The target was a bacterial putative signal transduction protein with CBS domains.

Target sequence: MTQVRDLMTPMPQTIGFDISVEKALEIMKECACHHLPVLDGGKLVGVLSDRDLSMARHDSNDVKAEHLVKDLMSDAPIVIEPSAEINTAIRTMLDNKINSLIVRVEGNQPWGILTSTDLLRHIVEKT

Starting binder: SPERDYIAEELRGLLKDIRNLPGSEKYSEIFKLDIDALTAKELRAKYKEYFPIFFKLEDAAAQ

Folding the sequences together gives this model.
């Protein structure tokens, strides 16, 4: 039985909510990642994805150089427990039409991120 | 840096959680880590190294 904690990325690269979108794109390129948990003073307040950035530019013909992470992020990140089965994570992503989950337990348990890419990699490696 | 300080505080939290679990005494060496001497990259690597220890001990305690 494969659990979320087996496939998740602990201590992922993060970004501040008041950082520019241009800086966020640089960070995604540098870390080769497509999702950044967003913090405000150390508190998780959202998740920014490269899809969020692409859809914002698609919905506007103007380049908005002054956009901040908080303007484009998903501000209600969905959380899953590290002990949850992978099938639960997959269903959660499908039902909510999202490609990442924040992994956290109540209290001071470790945290991380699980992405659809992590799940796809697991499937390929299993075969 | 703010990024380094964030990772350091999370690593301190992880180590505290591990220390509070039964069986943590066999990992006494990890509690001697000099966090203040490490870069953000080194701290992230340590977090990833110690992360499985927490769940190993938590699973054992749940039995």
């Amino acid at each position: 039985m494969t659990q979320v904690r087996d496939l998740m990325t602990p201590m992922p690269q993060t970004i501040g909510f008041d950082i520019s979108v241009e800086k966020a794109l640089e960070i995604m390129k540098e870390c080769a990642c497509h999702h950044l948990p967003v913090l405000d003073g150390g508190k998780l307040v959202g998740v920014l994805s490269d899809r969020d950035l692409s859809m914002a530019r698609h919905d506007s013909n103007d380049v908005k150089a002054e956009h901040l992470v908080k303007d484009l992020m998903s501000d209600a990140p969905i959380v899953i427990e590290p002990s949850a089965e992978i099938n639960t994570a997959i269903r959660t992503m499908l039902d909510n039409k999202i490609n990442s989950l924040i992994v956290r337990v109540e209290g001071n348990q470790p945290w991380g991120i699980l992405t659809s890419t992590d799940l796809l990699r697991h499937i390929v490696e299993k075969t | 840096s703010p990024e380094r300080d964030y990772i350091a505080e999370e690593l301190r939290g992880l180590l505290k959680d591990i220390r509070n679990l039964p069986g943590s005494e066999k990992y006494s060496e990890i509690f001697k880590l000099d966090i203040d001497a490490l870069t953000a990259k080194e701290l992230r690597a340590k977090y990833k190294e110690y992360f499985p220890i927490f769940f190993k001990l938590e699973d054992a305690a749940a039995q």

All structures and binding outcomes here come from computation, not from experiment.

## Candidate 1: F54Q

F54Q gave a large predicted loss against the starting design, which served as the template (the best design so far). Phe54, on binder helix 3, had rested against the target's Pro110; with glutamine, the binder could not be placed reliably. Aromatic rings stack well on proline, and a flexible amide was probably a poor substitute.

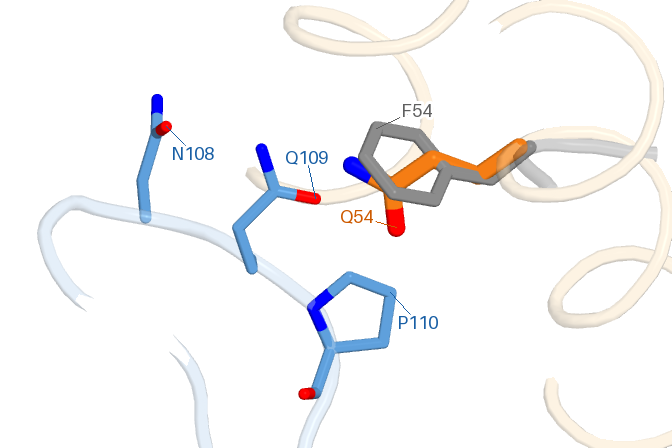
F54Q overlaid on the earlier pose, with the old side chain gray, the new one orange, and target Asn108, Gln109 and Pro110 blue. Dashes in these pictures mark polar contacts in a single prediction; the text follows the consensus of the predictions, so the two can differ.

## Candidate 2: F51W

F51W was predicted to be tolerated, with no real change, and was not kept. Phe51 on helix 3 had touched target Met8, Pro10 and Pro110. Tryptophan held on to Met8 and Pro10 but exchanged Pro110 for Arg5, apparently an even trade.

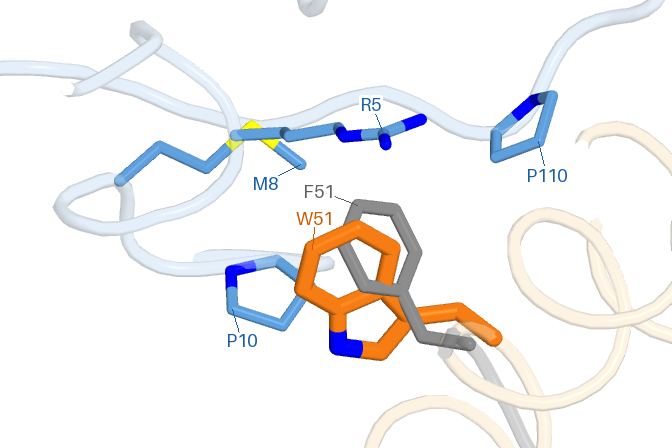
F51W with target Arg5, Met8, Pro10 and Pro110.

## Candidate 3: F55W+D59F

With F55W+D59F, computed binding went down sharply. On helix 3, Phe55 had lain against target Arg5 and Pro82, while Asp59 formed a salt bridge with Arg5. The new binding arrangement was uncertain. Added bulk, the lost charge pair or both could have been responsible.

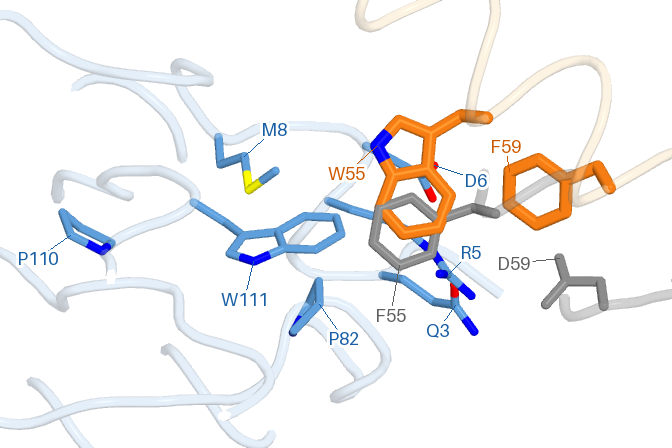
F55W+D59F among target residues including Arg5, Asp6 and Pro82.

## Candidate 4: E58L

E58L was predicted to be damaging. Glu58 on helix 3 had no consistent partner on the target, yet leucine left the binder's placement in doubt. The template's contacts did not explain this result.

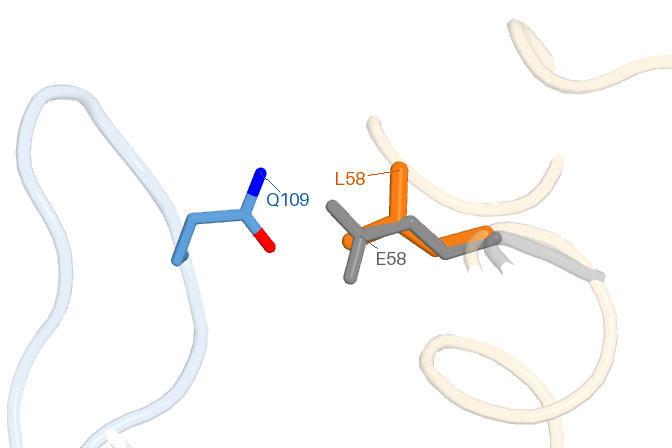
E58L overlaid on the earlier pose, near target Gln109.

## Candidate 5: R44F

R44F was predicted to destabilize the complex greatly. Arg44 on helix 3 had hydrogen-bonded to the backbone of target Met11 and Pro12 while leaning on Met11. Phenylalanine's side chain cannot donate such bonds, which may be why no dependable pose emerged.

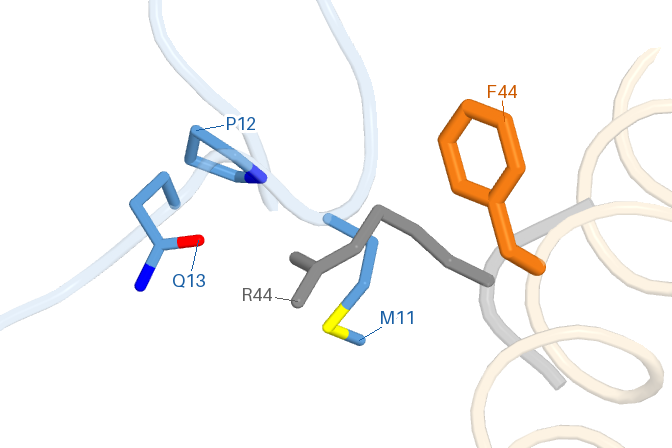
R44F overlaid on the earlier pose, beside target Met11, Pro12 and Gln13.

## Candidate 6: E10M

E10M brought a predicted loss. Glu10, on binder helix 1, had sat against target Met11 and Trp111. Methionine might seem a natural match for these nonpolar neighbours, but the modelled pose became unreliable, suggesting that the polar tip mattered.

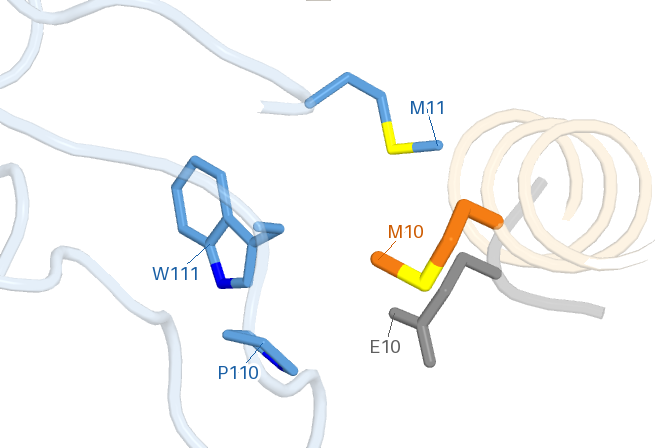
E10M with target Met11, Pro110 and Trp111.

## Candidate 7: D17Q

D17Q left computed binding about level, and the template stayed. This helix 1 residue switched its contact from target Asn108 to Gln109. Elsewhere, binder Lys48 gained contact with target Pro10, while binder Tyr6 lost its hydrogen bond to Trp111 and binder Leu14 left Pro110. These changes seemed to cancel.

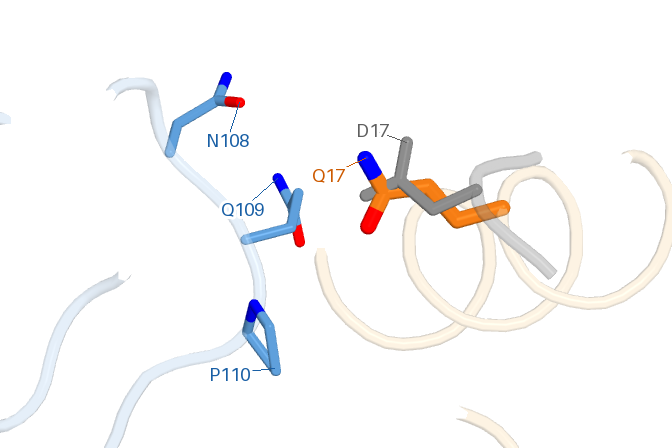
D17Q beside target Asn108, Gln109 and Pro110.

## Candidate 8: E10V

Computed binding went down with E10V. Where Glu10 had met target Met11 and Trp111, the short, branched valine gave no trustworthy arrangement. Nonpolar side chains of quite different shapes had now both fallen short, pointing to polarity rather than shape alone.

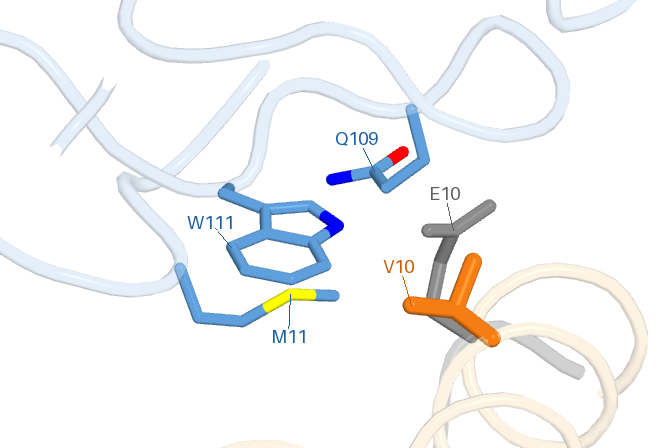
E10V with target Met11, Gln109 and Trp111.

## Candidate 9: Y47M

Y47M was predicted to be severely damaging. Tyr47 on helix 3 had covered target Pro10 and Met11, and with methionine the binder's position became uncertain. A broad, rigid ring probably supported this loop better than a thin, flexible chain.

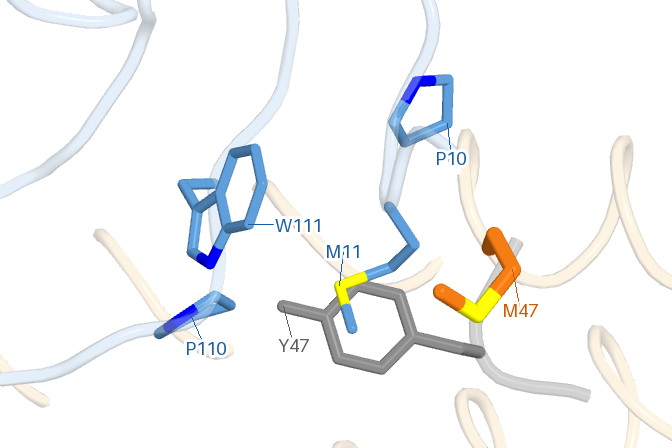
Y47M with target Pro10, Met11, Pro110 and Trp111.

## Candidate 10: K48Q

K48Q gave a predicted gain and entered the template. Lys48 on helix 3 had only grazed target Pro10, whereas glutamine settled against it and hydrogen-bonded to its backbone. Loops often leave backbone groups free to pair, and the shorter, neutral amide apparently suited this one.

The binder also shifted. Its Phe51 and Phe55 reached target Trp111, and its Tyr6 met target Gln109 while giving up Leu39 and the hydrogen bond to Trp111. Binder Leu14 lost target Pro110. The gain may therefore have reflected the new seating as well as the new bond.

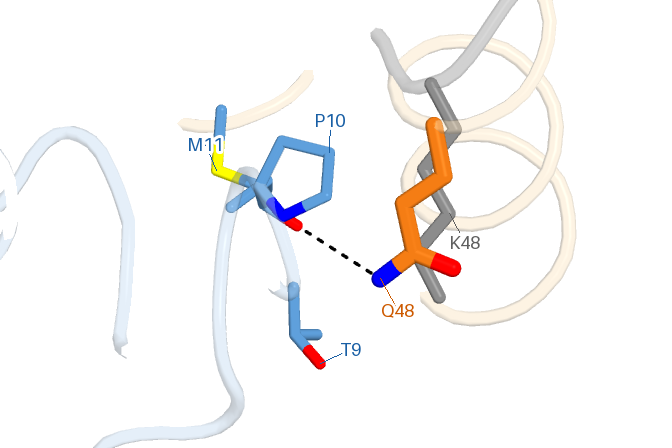
K48Q beside target Thr9, Pro10 and Met11.

## Candidate 11: Q48F+D59K

Q48F+D59K caused a large predicted loss against the new template. Phenylalanine removed the amide that had bonded to target Pro10, and lysine put a positive charge where Asp59 had paired with target Arg5. The binder could not be positioned with confidence, and either edit might have been the cause.

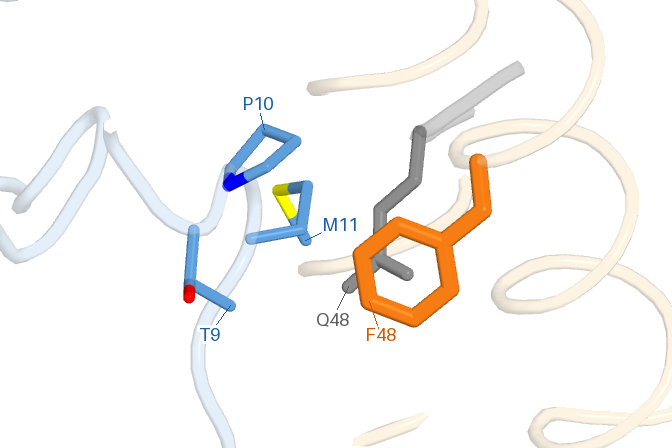
The Q48F edit with target Thr9, Pro10 and Met11.

## Candidate 12: R44Q

R44Q was predicted to destabilize the complex. Glutamine kept the hydrogen bond to the backbone of target Met11, but lost the bond to Pro12 and arginine's packing against Met11 and Gln13. Together with R44F, this suggested that the position needed both hydrogen-bond donors and reach.

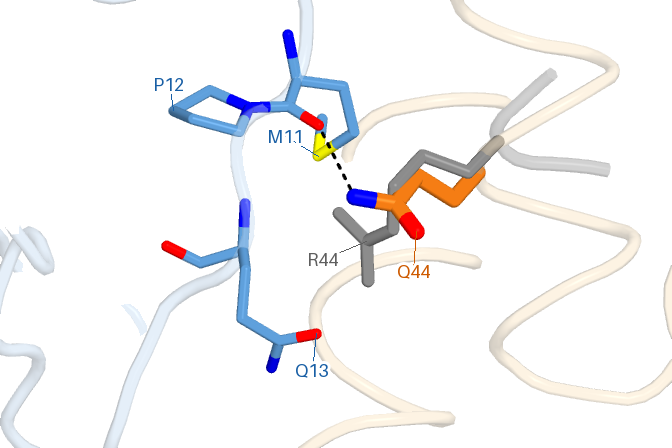
R44Q beside target Met11, Pro12 and Gln13.

## Candidate 13: E3L+Q48H

E3L+Q48H sent computed binding far down. Glu3 on helix 1 had only brushed target Gln13, while Gln48 had bonded to the backbone of target Pro10. No reliable pose remained. Histidine may have been unable to copy the amide's geometry, but its effect could not be separated from that of E3L.

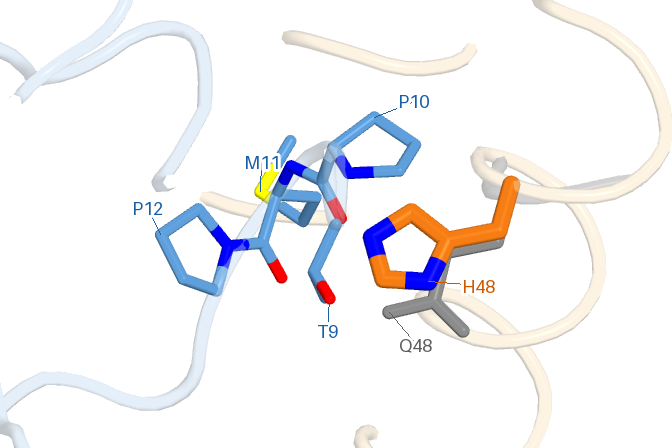
The Q48H edit overlaid on the earlier pose, with target Thr9, Pro10, Met11 and Pro12.

## Candidate 14: F55M

F55M was predicted to stabilize the complex greatly and was carried forward. Phe55 had contacted target Arg5 and Trp111; methionine lay against Arg5 and Asp6 in the target's helix. Its flexible chain may have fitted along these residues better than a rigid ring.

The gain came even though binder Asp59 lost its salt bridge to Arg5 and binder Glu10 now sat near the like-charged target Glu106. The contacts alone did not account for its size.

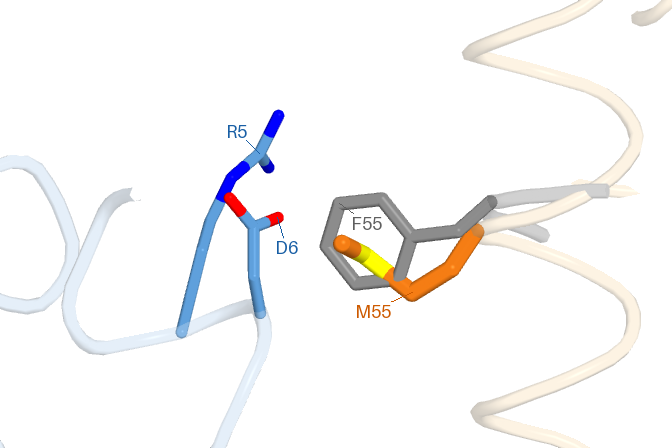
F55M with target Arg5 and Asp6, the old binder overlaid on the new pose.

## Candidate 15: Y6F+E10Q

Y6F+E10Q was predicted to be advantageous, and both helix 1 edits joined the template. Phe6 kept tyrosine's contacts with target Met11, Glu106 and Gln109. Gln10 still touched Met11, without placing a negative charge beside Glu106, and binder Pro2 gained a backbone hydrogen bond to Gln109.

Relieving repulsion while keeping a polar tip was a plausible explanation, consistent with the earlier losses for methionine and valine. Neither edit was tried alone, however, so the credit belonged to the pair.

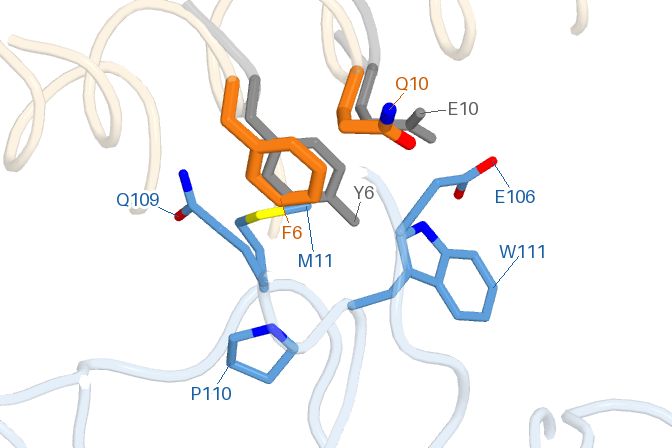
Y6F+E10Q among target residues including Met11, Glu106 and Gln109.

## Candidate 16: Q48R

Q48R produced a large predicted loss. Like glutamine, arginine touched target Pro10 and hydrogen-bonded to the backbone of Pro10 and Met11, so the local contacts offered no explanation. Binder Pro2 did lose its bond to target Gln109, hinting that a longer, charged side chain disturbed the overall fit.

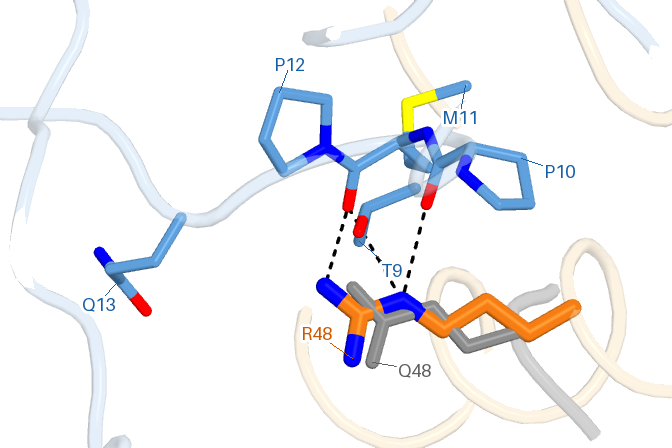
Q48R beside the target stretch from Thr9 to Gln13.

## Candidate 17: D17S

Computed binding went down steeply with D17S. Neither aspartate nor serine had a lasting target contact here. Even so, binder Pro2 and Glu3 lost their hydrogen bonds to target Gln109 and Thr14, respectively, and binder Phe6 left target Glu106. An indirect effect on helix 1 was possible, though its cause was unclear.

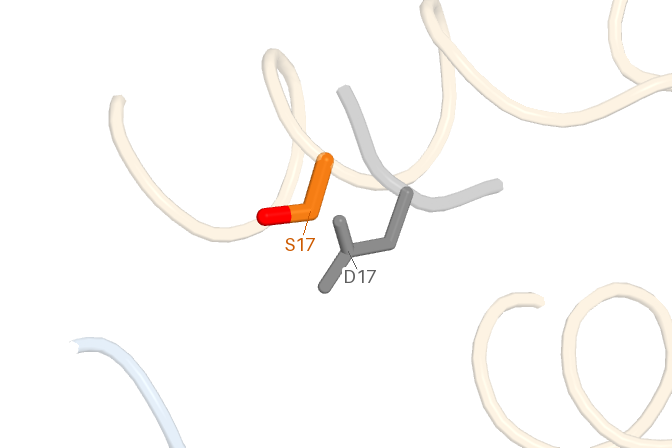
D17S, with no target residue near enough to be drawn.

## Candidate 18: Q10H

Q10H was predicted to be damaging. Histidine preserved the contact with target Met11, but binder Pro2 lost its bond to target Gln109, and binder Phe6 parted from target Glu106. Polarity alone was apparently insufficient; the ring may have seated helix 1 less well than the slender amide.

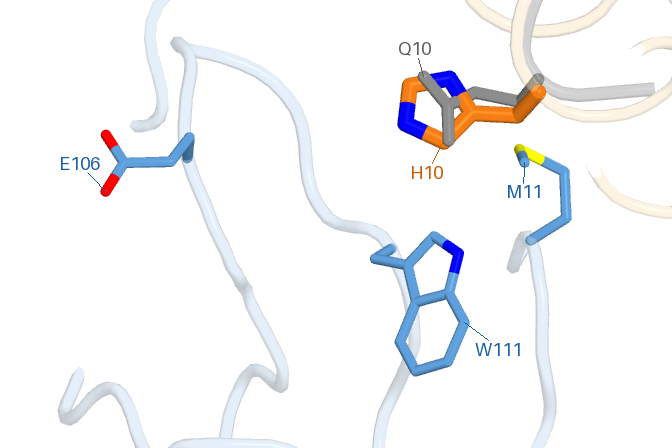
Q10H with target Met11, Glu106 and Trp111.

## The resulting design

The best design was candidate 15, which carried Y6F+E10Q+K48Q+F55M. It showed a large predicted gain over the start, and its interface was modelled with confidence.

Final binder: SPERDFIAEQLRGLLKDIRNLPGSEKYSEIFKLDIDALTAKELRAKYQEYFPIFMKLEDAAAQ

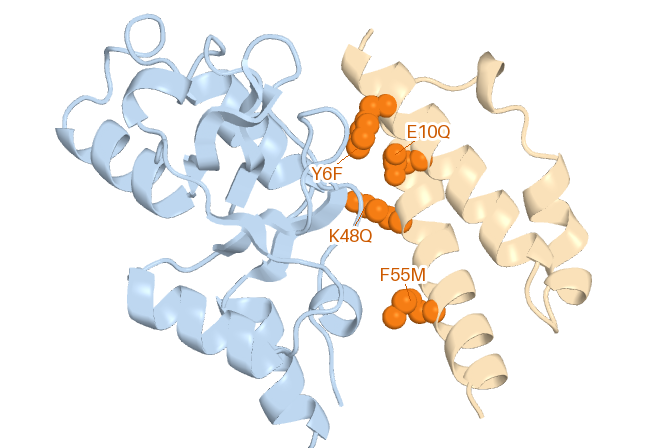
The whole final complex, with the target pale blue, the binder pale orange and the side chains that differ from the start as orange spheres.

## What this target wants from a binder

The predictions favored a binder that gripped the target's Pro10 to Gln13 loop with both hydrogen bonds and aromatic rings from helix 3. Binder Arg44 bonded to Gln13 and to the backbone of Met11 and Pro12, while binder Gln48 bonded to the backbone of Pro10 and Met11. Binder Tyr47 covered Pro10 and Met11 and hydrogen-bonded to target Trp111. Binder Phe51 met target Met8, Pro10 and Trp111, and tryptophan had been tolerated in its place in the starting design.

Further along helix 3, the predictions favored methionine at position 55, against target Arg5 and Asp6. They also favored keeping Glu58, which ended in a salt bridge with Arg5, and Phe54, although its early contact with target Pro110 did not persist.

On helix 1, Phe6, Ile7 and Gln10 gathered around target Met11, while Pro2 and Glu3 hydrogen-bonded to target Gln109 and Thr14. A slender polar residue was preferred at binder position 10, with glutamine doing best alongside Phe6.

The predictions argued against methionine, valine or histidine at binder position 10, long positive side chains at 48, and giving up the arginine at 44 or the ring at 47. Rings at 48 and extra bulk at 55 and 59 also fared poorly, though they were tried only in paired edits. Serine at 17 and leucine at 58 were disfavored too, so a residue without a consistent target contact was not necessarily free to change.